Side-chain preferences of a minibinder against a Flavobacteriaceae HTH psq-type domain-containing protein

The target was an HTH psq-type domain-containing protein from Flavobacteriaceae, represented by this sequence: MNTGKKSYQKVTLETKLFVVDQILNGQVSTNFASKKYDVPRTTISYWIRKYSTLVQQNTGMSKNDEIKV

The starting design was an 80-residue minibinder: SPPPASAEDIRIARGRIRRIMEAVKRNPDISKDEVKRMLRRALRYVSKPVLEELIFEQADGYPEYVVYIVFDALDDIMED

Modelled complex:
């Protein structure tokens, strides 16, 4: 059938969060992620701006940080 | 050091950005070059880093296909 539109709207939230997590952990660069997922670097920067807090909350919230007592 | 953008320049740039986002929303087949030309007109008022920041401020209010088209053009602008 027809393949329809360009695929950049197919990036799922799960993929965006995974990509942001990889960048924040230093596993990949923004340039590498841009090429791998075929999205502009500005899109990667926007994902980081939009999702970095959520990603850190999901990975950090299971960590027990309240030892100060 | 270069002077910072005035509040008036920022207001004008925001209005220009809104028009770009709306134009792309109305015409998803708009060419990348046309979007770049509109972005360059906004650069008469603000620097590239300020333009990018103002676009990111508005991006949450638009469908992803609009945002993606604008960001594709913006990537070229930022690289220059």
């Amino acid at each position: 059938m027809n393949t329809g539109k360009k695929s950049y709207q197919k990036v799922t939230l799960e993929t965006k969060l995974f990509v942001v997590d990889q960048i924040l952990n230093g596993q990949v660069s923004t340039n590498f992620a841009s090429k791998k997922y075929d999205v502009p670097r500005t899109t990667i920067s926007y994902w980081i701006r939009k999702y970095s807090t959520l990603v850190q909350q999901n990975t950090g919230m299971s960590k027990n940080d309240e030892i100060k007592v | 050091s270069p002077p910072p953008a005035s509040a008036e320049d920022i207001r004008i740039a925001r209005g220009r950005i809104r028009r770009i986002m709306e134009a792309v929303k109305r015409n998803p087949d708009i060419s990348k070059d046309e979007v770049k030309r509109m972005l360059r007109r906004a650069l008469r008022y603000v620097s590239k880093p300020v333009l990018e920041e103002l676009i990111f401020e508005q991006a949450d209010g638009y469908p992803e296909y609009v945002v993606y088209i604008v960001f594709d053009a913006l990537d070229d602008i930022m690289e220059d």

The site centered on the target's P40 and the helix that follows it, which presented R41, T42, T43, S45, Y46, R49 and K50. From binder helix 3, F56, A59 and D60 gathered around target Y46. From helix 4, Y68, F71, L74 and D75 covered target P40 to T43, while E64 and E79 formed salt bridges with target K16 and R41. None of these binders was made or assayed, and all structures and binding effects are predictions. Each step edited the parent sequence, meaning the best design up to that point.

The first step, A59Y, ranked lower than the starting design. The alanine in helix 3 had rested against target Y46, and the tyrosine variant could not be placed reliably on the target. There may have been too little room for a ring.

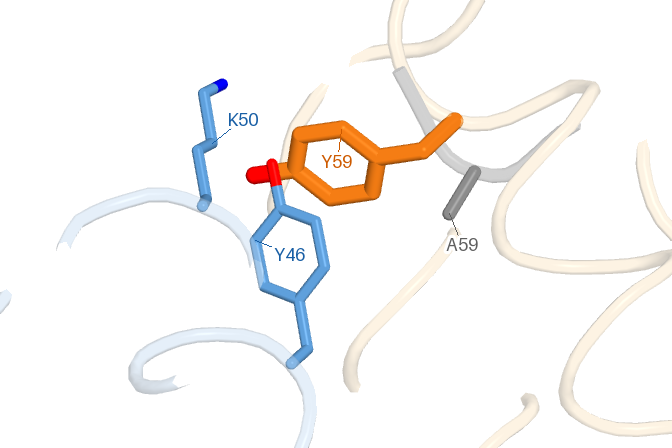
A59Y beside target Y46 and K50, with the old side chain in gray, the new one in orange and target residues in blue. These views use one predicted model apiece and draw its polar contacts as dashes; the text follows the consensus of the predictions, so the two can differ.

V67A was favored by the calculation and entered the parent sequence. The valine in helix 4 had touched target Y46, whereas the alanine made no consistent contact with the target. The contacts alone did not explain the gain.

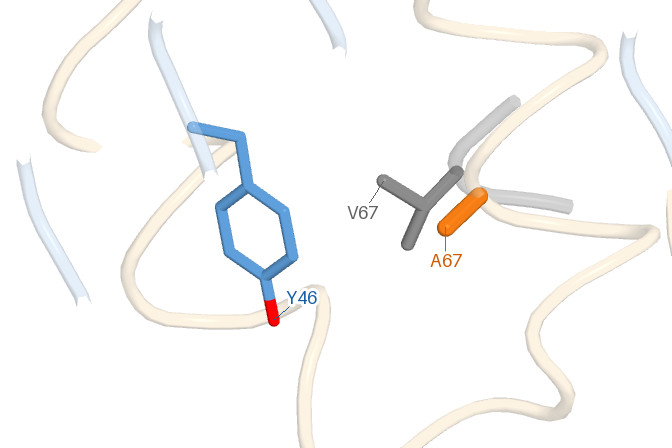
V67A shown with target Y46.

F71L was predicted to bind far worse. The phenylalanine in helix 4 had lain against target T43 and Y46, and with leucine the binding mode became uncertain. A branched aliphatic group probably could not reproduce the fit of the flat ring.

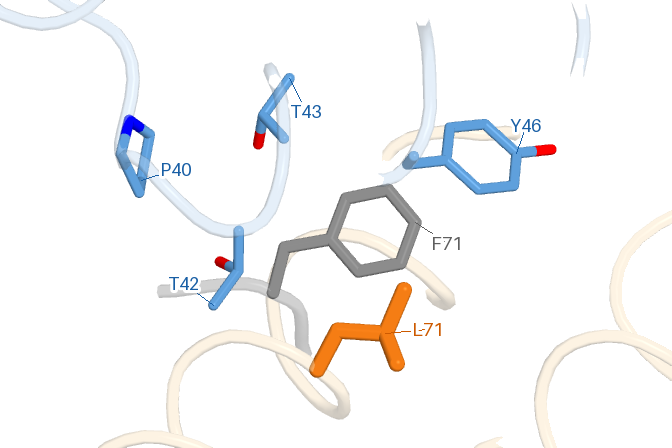
F71L with target P40, T42, T43 and Y46.

L74S, a turn further along helix 4, ranked lower. Serine replaced the leucine's packing against target T42 with a hydrogen bond to the same residue. That bond apparently did not repay the loss of nonpolar contact.

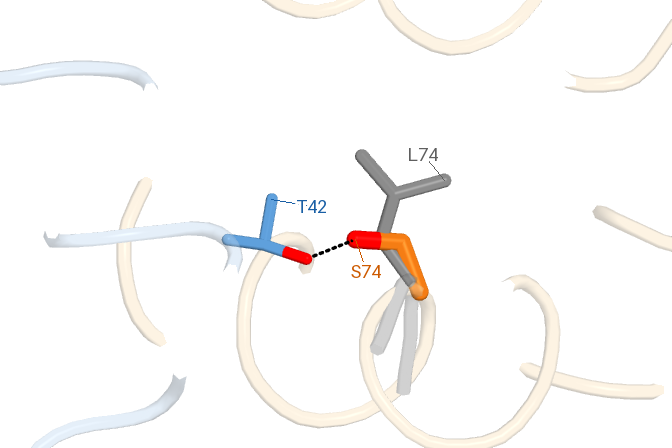
L74S beside target T42.

The calculation strongly disfavored F71W. Where phenylalanine had fitted against target T43 and Y46, tryptophan gave no dependable model of the complex. Aromatic character alone seemed insufficient, perhaps because the indole was too large.

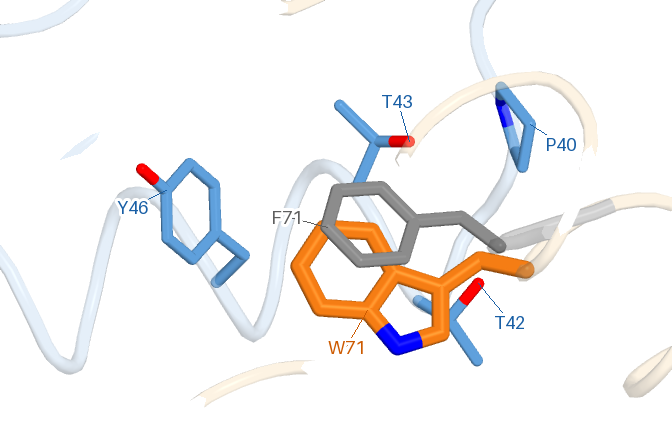
F71W among target P40, T42, T43 and Y46.

L74Q ranked far lower than the parent sequence. The variant's placement was too uncertain to show what replaced the leucine's contact with target T42. Together with the serine result, this suggested a preference for a nonpolar side chain here.

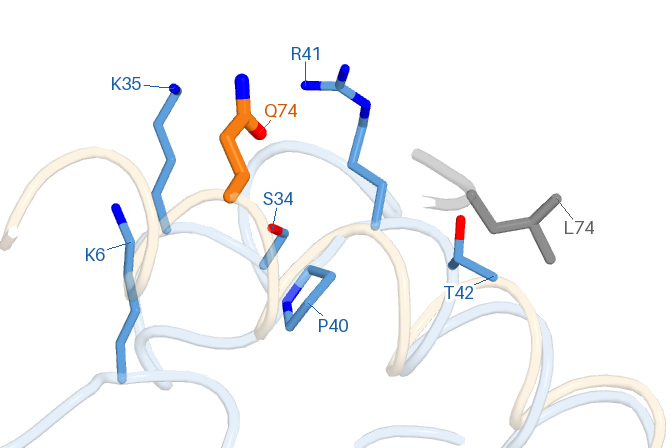
L74Q laid onto the earlier design's pose, with target residues including P40, R41 and T42.

F71Y was also predicted to bind far worse. It added only a hydroxyl to the ring that had met target T43 and Y46, yet no reliable bound arrangement emerged. The hydroxyl may have been crowded, or buried without a partner.

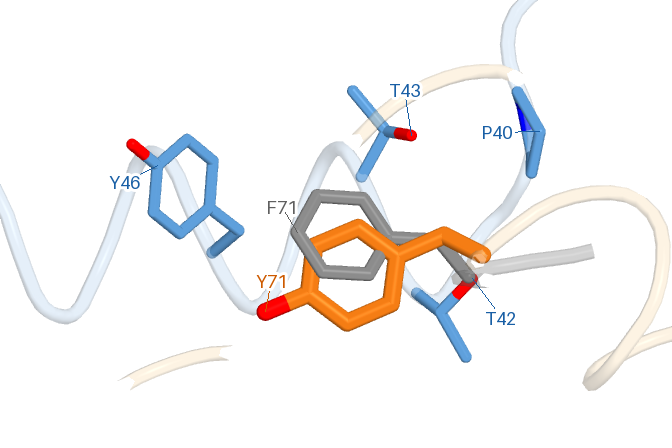
F71Y alongside target P40, T42, T43 and Y46.

In helix 3, F56E was strongly disfavored. The phenylalanine had spanned target S45, Y46 and R49. Glutamate still touched Y46 and R49 and formed a salt bridge with the latter, but lost S45. In this parent sequence, the new charge pair apparently could not make up for the ring.

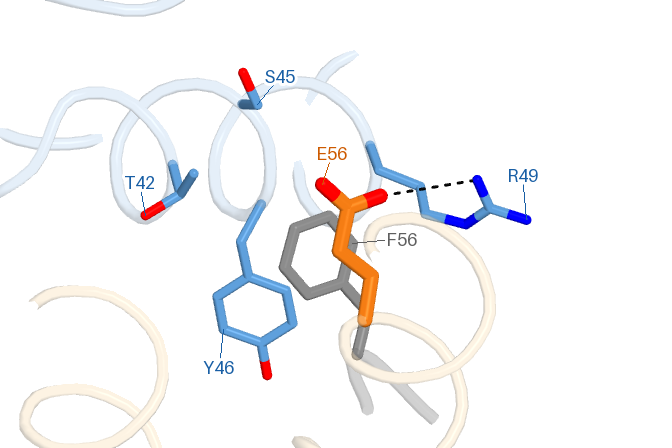
F56E with target T42, S45, Y46 and R49.

F56D likewise ranked far lower. With the ring removed from target S45, Y46 and R49, the binder could not be positioned with confidence. Aspartate is shorter than glutamate and presumably offered even less packing surface for the same charge.

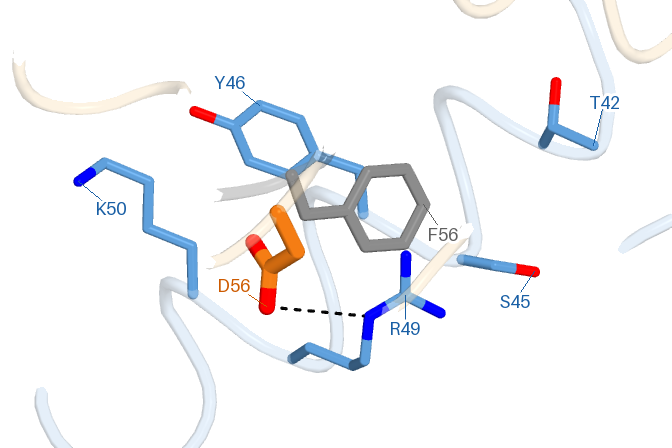
F56D with target T42, S45, Y46, R49 and K50.

D75A left the ranking about unchanged and was not kept. The aspartate in helix 4 had contacted target P40 and R41 and hydrogen bonded to the R41 backbone, while alanine simply touched T42. Those polar interactions therefore appeared dispensable at this stage.

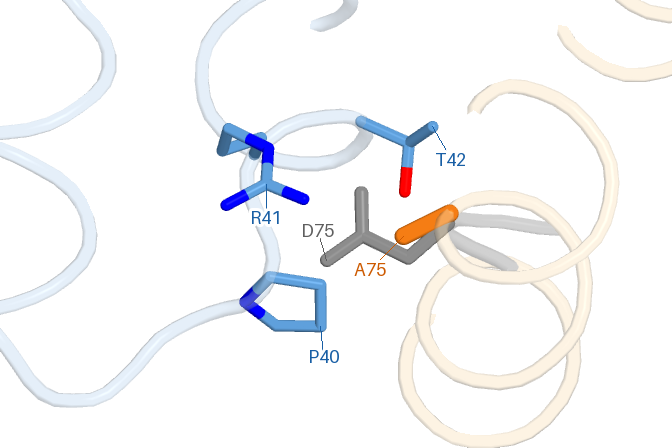
D75A near target P40, R41 and T42.

Y68F was predicted to bind far better, and the parent sequence became V67A+Y68F. The tyrosine in helix 4 had contacted target Y8 and T43 and hydrogen bonded to W47. Phenylalanine instead settled among target K6, S7, Y8, V39 and P40. The binder also gained a hold on the target's N-terminal loop: the backbone of binder I30 hydrogen bonded to target K5, binder K32 bonded to the backbone of target G4, and binder I69 leaned against K5. Removing the hydroxyl plausibly freed the ring to take a position around which this loop could close.

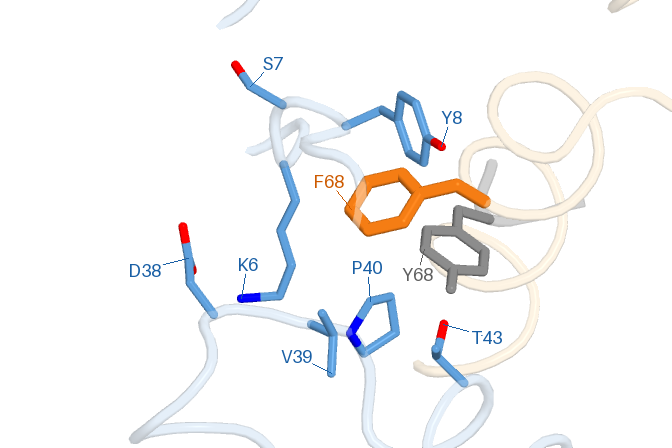
Y68F with target K6, S7, Y8, D38, V39, P40 and T43.

D75H ranked far below the new parent sequence. By now the aspartate formed a salt bridge with target R41 and hydrogen bonds to the T42 side chain and the backbones of both residues. Histidine retained only the contact with P40. Binder F56 also lost touch with T42, although binder F71 gained a backbone hydrogen bond to it. Since alanine had been tolerated earlier, the bulk of histidine may have mattered as much as the lost bonds.

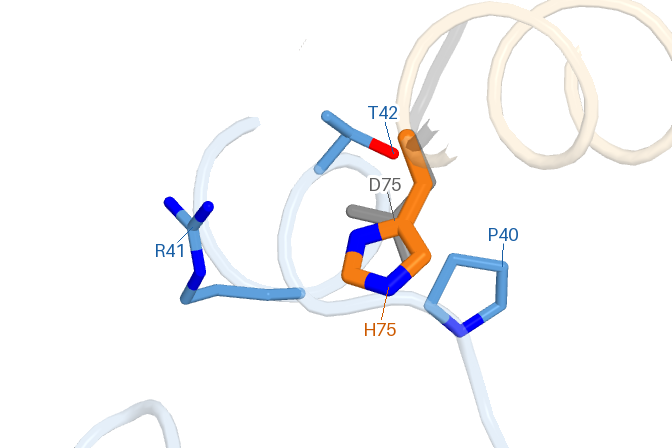
D75H beside target P40, R41 and T42.

E52L ranked higher and was carried forward. In helix 3, the glutamate had only grazed target T42 and S45, and the leucine merely brushed T42. Elsewhere, binder D60 gained a backbone hydrogen bond to target Y46 and binder F71 reached target P40, while the backbone of binder D75 lost its bond to T42. With so little direct contact, the benefit may have come from a small change in how the helices sat.

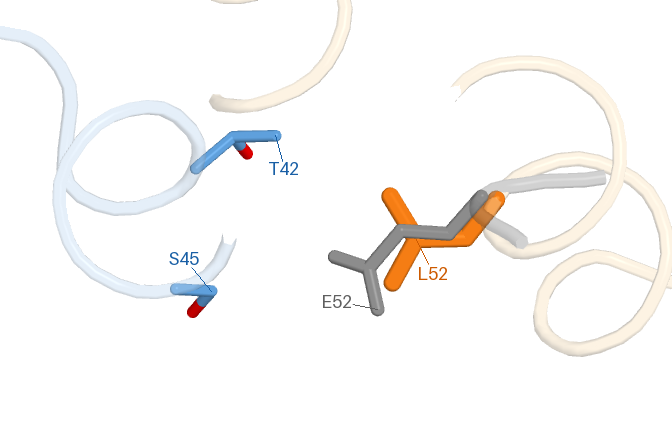
E52L shown with target T42 and S45.

The calculation heavily disfavored F71V. The phenylalanine now touched target P40, T42, T43 and Y46, and the valine variant yielded no trustworthy complex. A short, branched side chain probably could not span that surface, consistent with a need for the particular shape of phenylalanine.

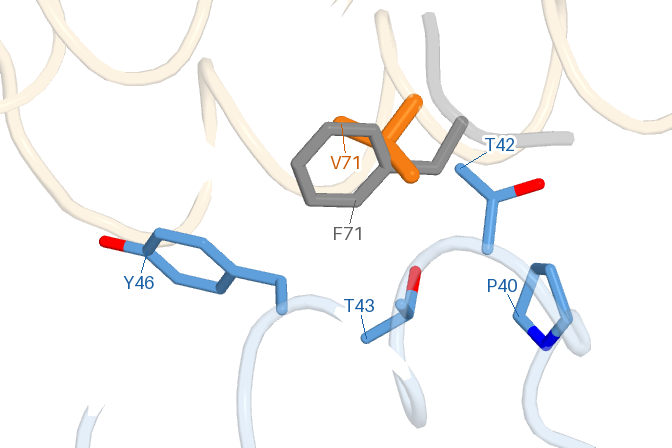
F71V among target P40, T42, T43 and Y46.

F56E, repeated on the current parent sequence, ranked about level with it and was not adopted. Glutamate gave up the ring's contact with target T42, stayed against Y46 and R49, hydrogen bonded to S45 and formed a salt bridge with R49. Binder L52 now lay against T42, and binder D75 traded its bonds to the target backbone for a salt bridge with R41. The earlier penalty may have vanished because F68 anchored the complex better, or because L52 removed a neighboring negative charge. No variant separated these possibilities.

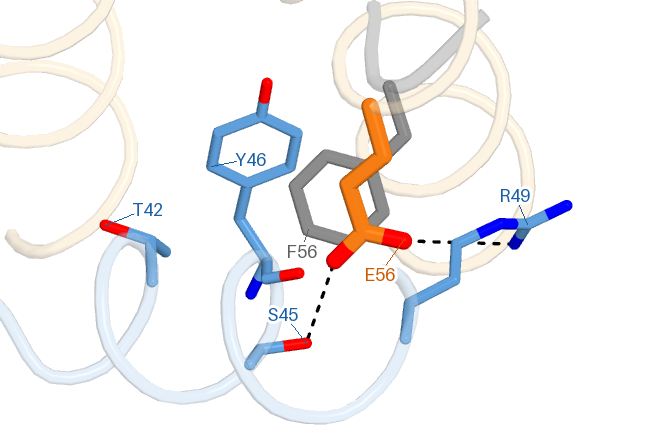
F56E alongside target T42, S45, Y46 and R49.

F56Q was predicted to bind about as well as the parent sequence, which again stayed unchanged. Glutamine kept the contacts with target Y46 and R49 but not those with T42 and S45. Its similar result to glutamate suggested that a salt bridge from this position added little.

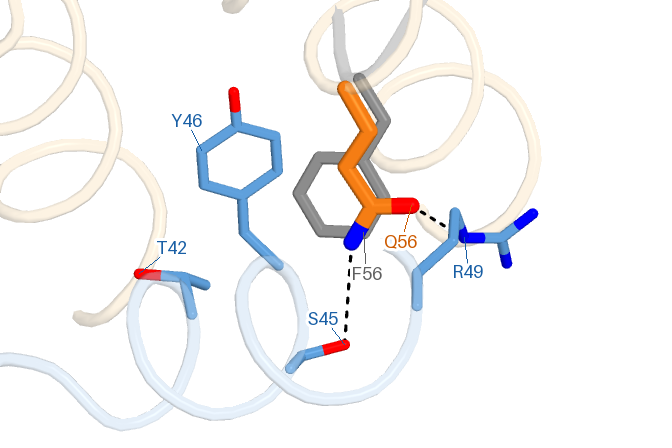
F56Q with target T42, S45, Y46 and R49.

A59L ranked far lower. Leucine touched target Y46 as alanine had, but the adjacent binder residue D60 lost its backbone hydrogen bond to Y46 and its salt bridge with target K50. As with tyrosine, extra bulk probably kept helix 3 from approaching closely.

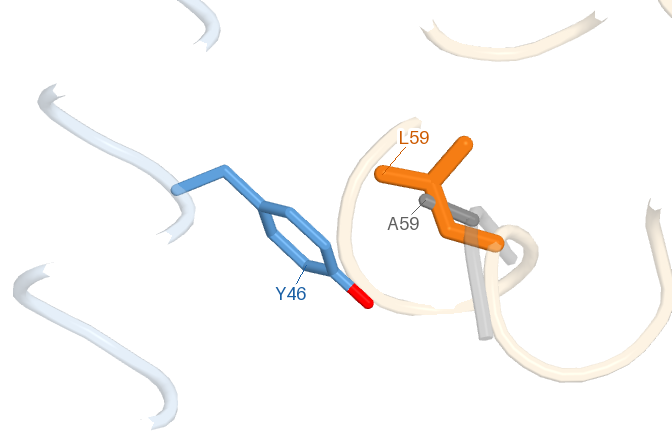
A59L beside target Y46.

The best design overall was E52L+V67A+Y68F, which ranked far higher than the start and had a confidently predicted interface: SPPPASAEDIRIARGRIRRIMEAVKRNPDISKDEVKRMLRRALRYVSKPVLLELIFEQADGYPEYVAFIVFDALDDIMED

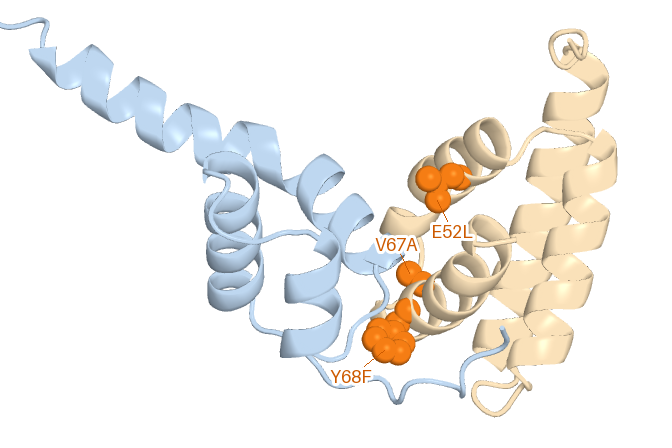
The final complex, with the target in pale blue, the binder in pale orange and the side chains that differ from the start as orange spheres.

Taken together, the predictions favored a binder built around two phenylalanines: F71 against target P40, T42, T43 and Y46, and F68 between the N-terminal loop and V39 and P40. Tyrosine was much less suitable at both, as were leucine, valine and tryptophan at 71. Near target Y46, alanine was preferred to the larger residues tried at binder positions 59 and 67. Near target T42, leucine was preferred to serine or glutamine at 74 and to glutamate at 52.

Around this core, binder E53, D60, E64 and E79 paired with target R49, K50, K16 and R41, respectively, although no edit probed them directly. Position 75 accepted aspartate or, in an earlier parent sequence, alanine. Phenylalanine was the safest choice at 56, with glutamate and glutamine matching it in the final background. The predictions argued against adding bulk at 59 or 75, altering F71, or giving up nonpolar packing merely to gain a hydrogen bond or salt bridge.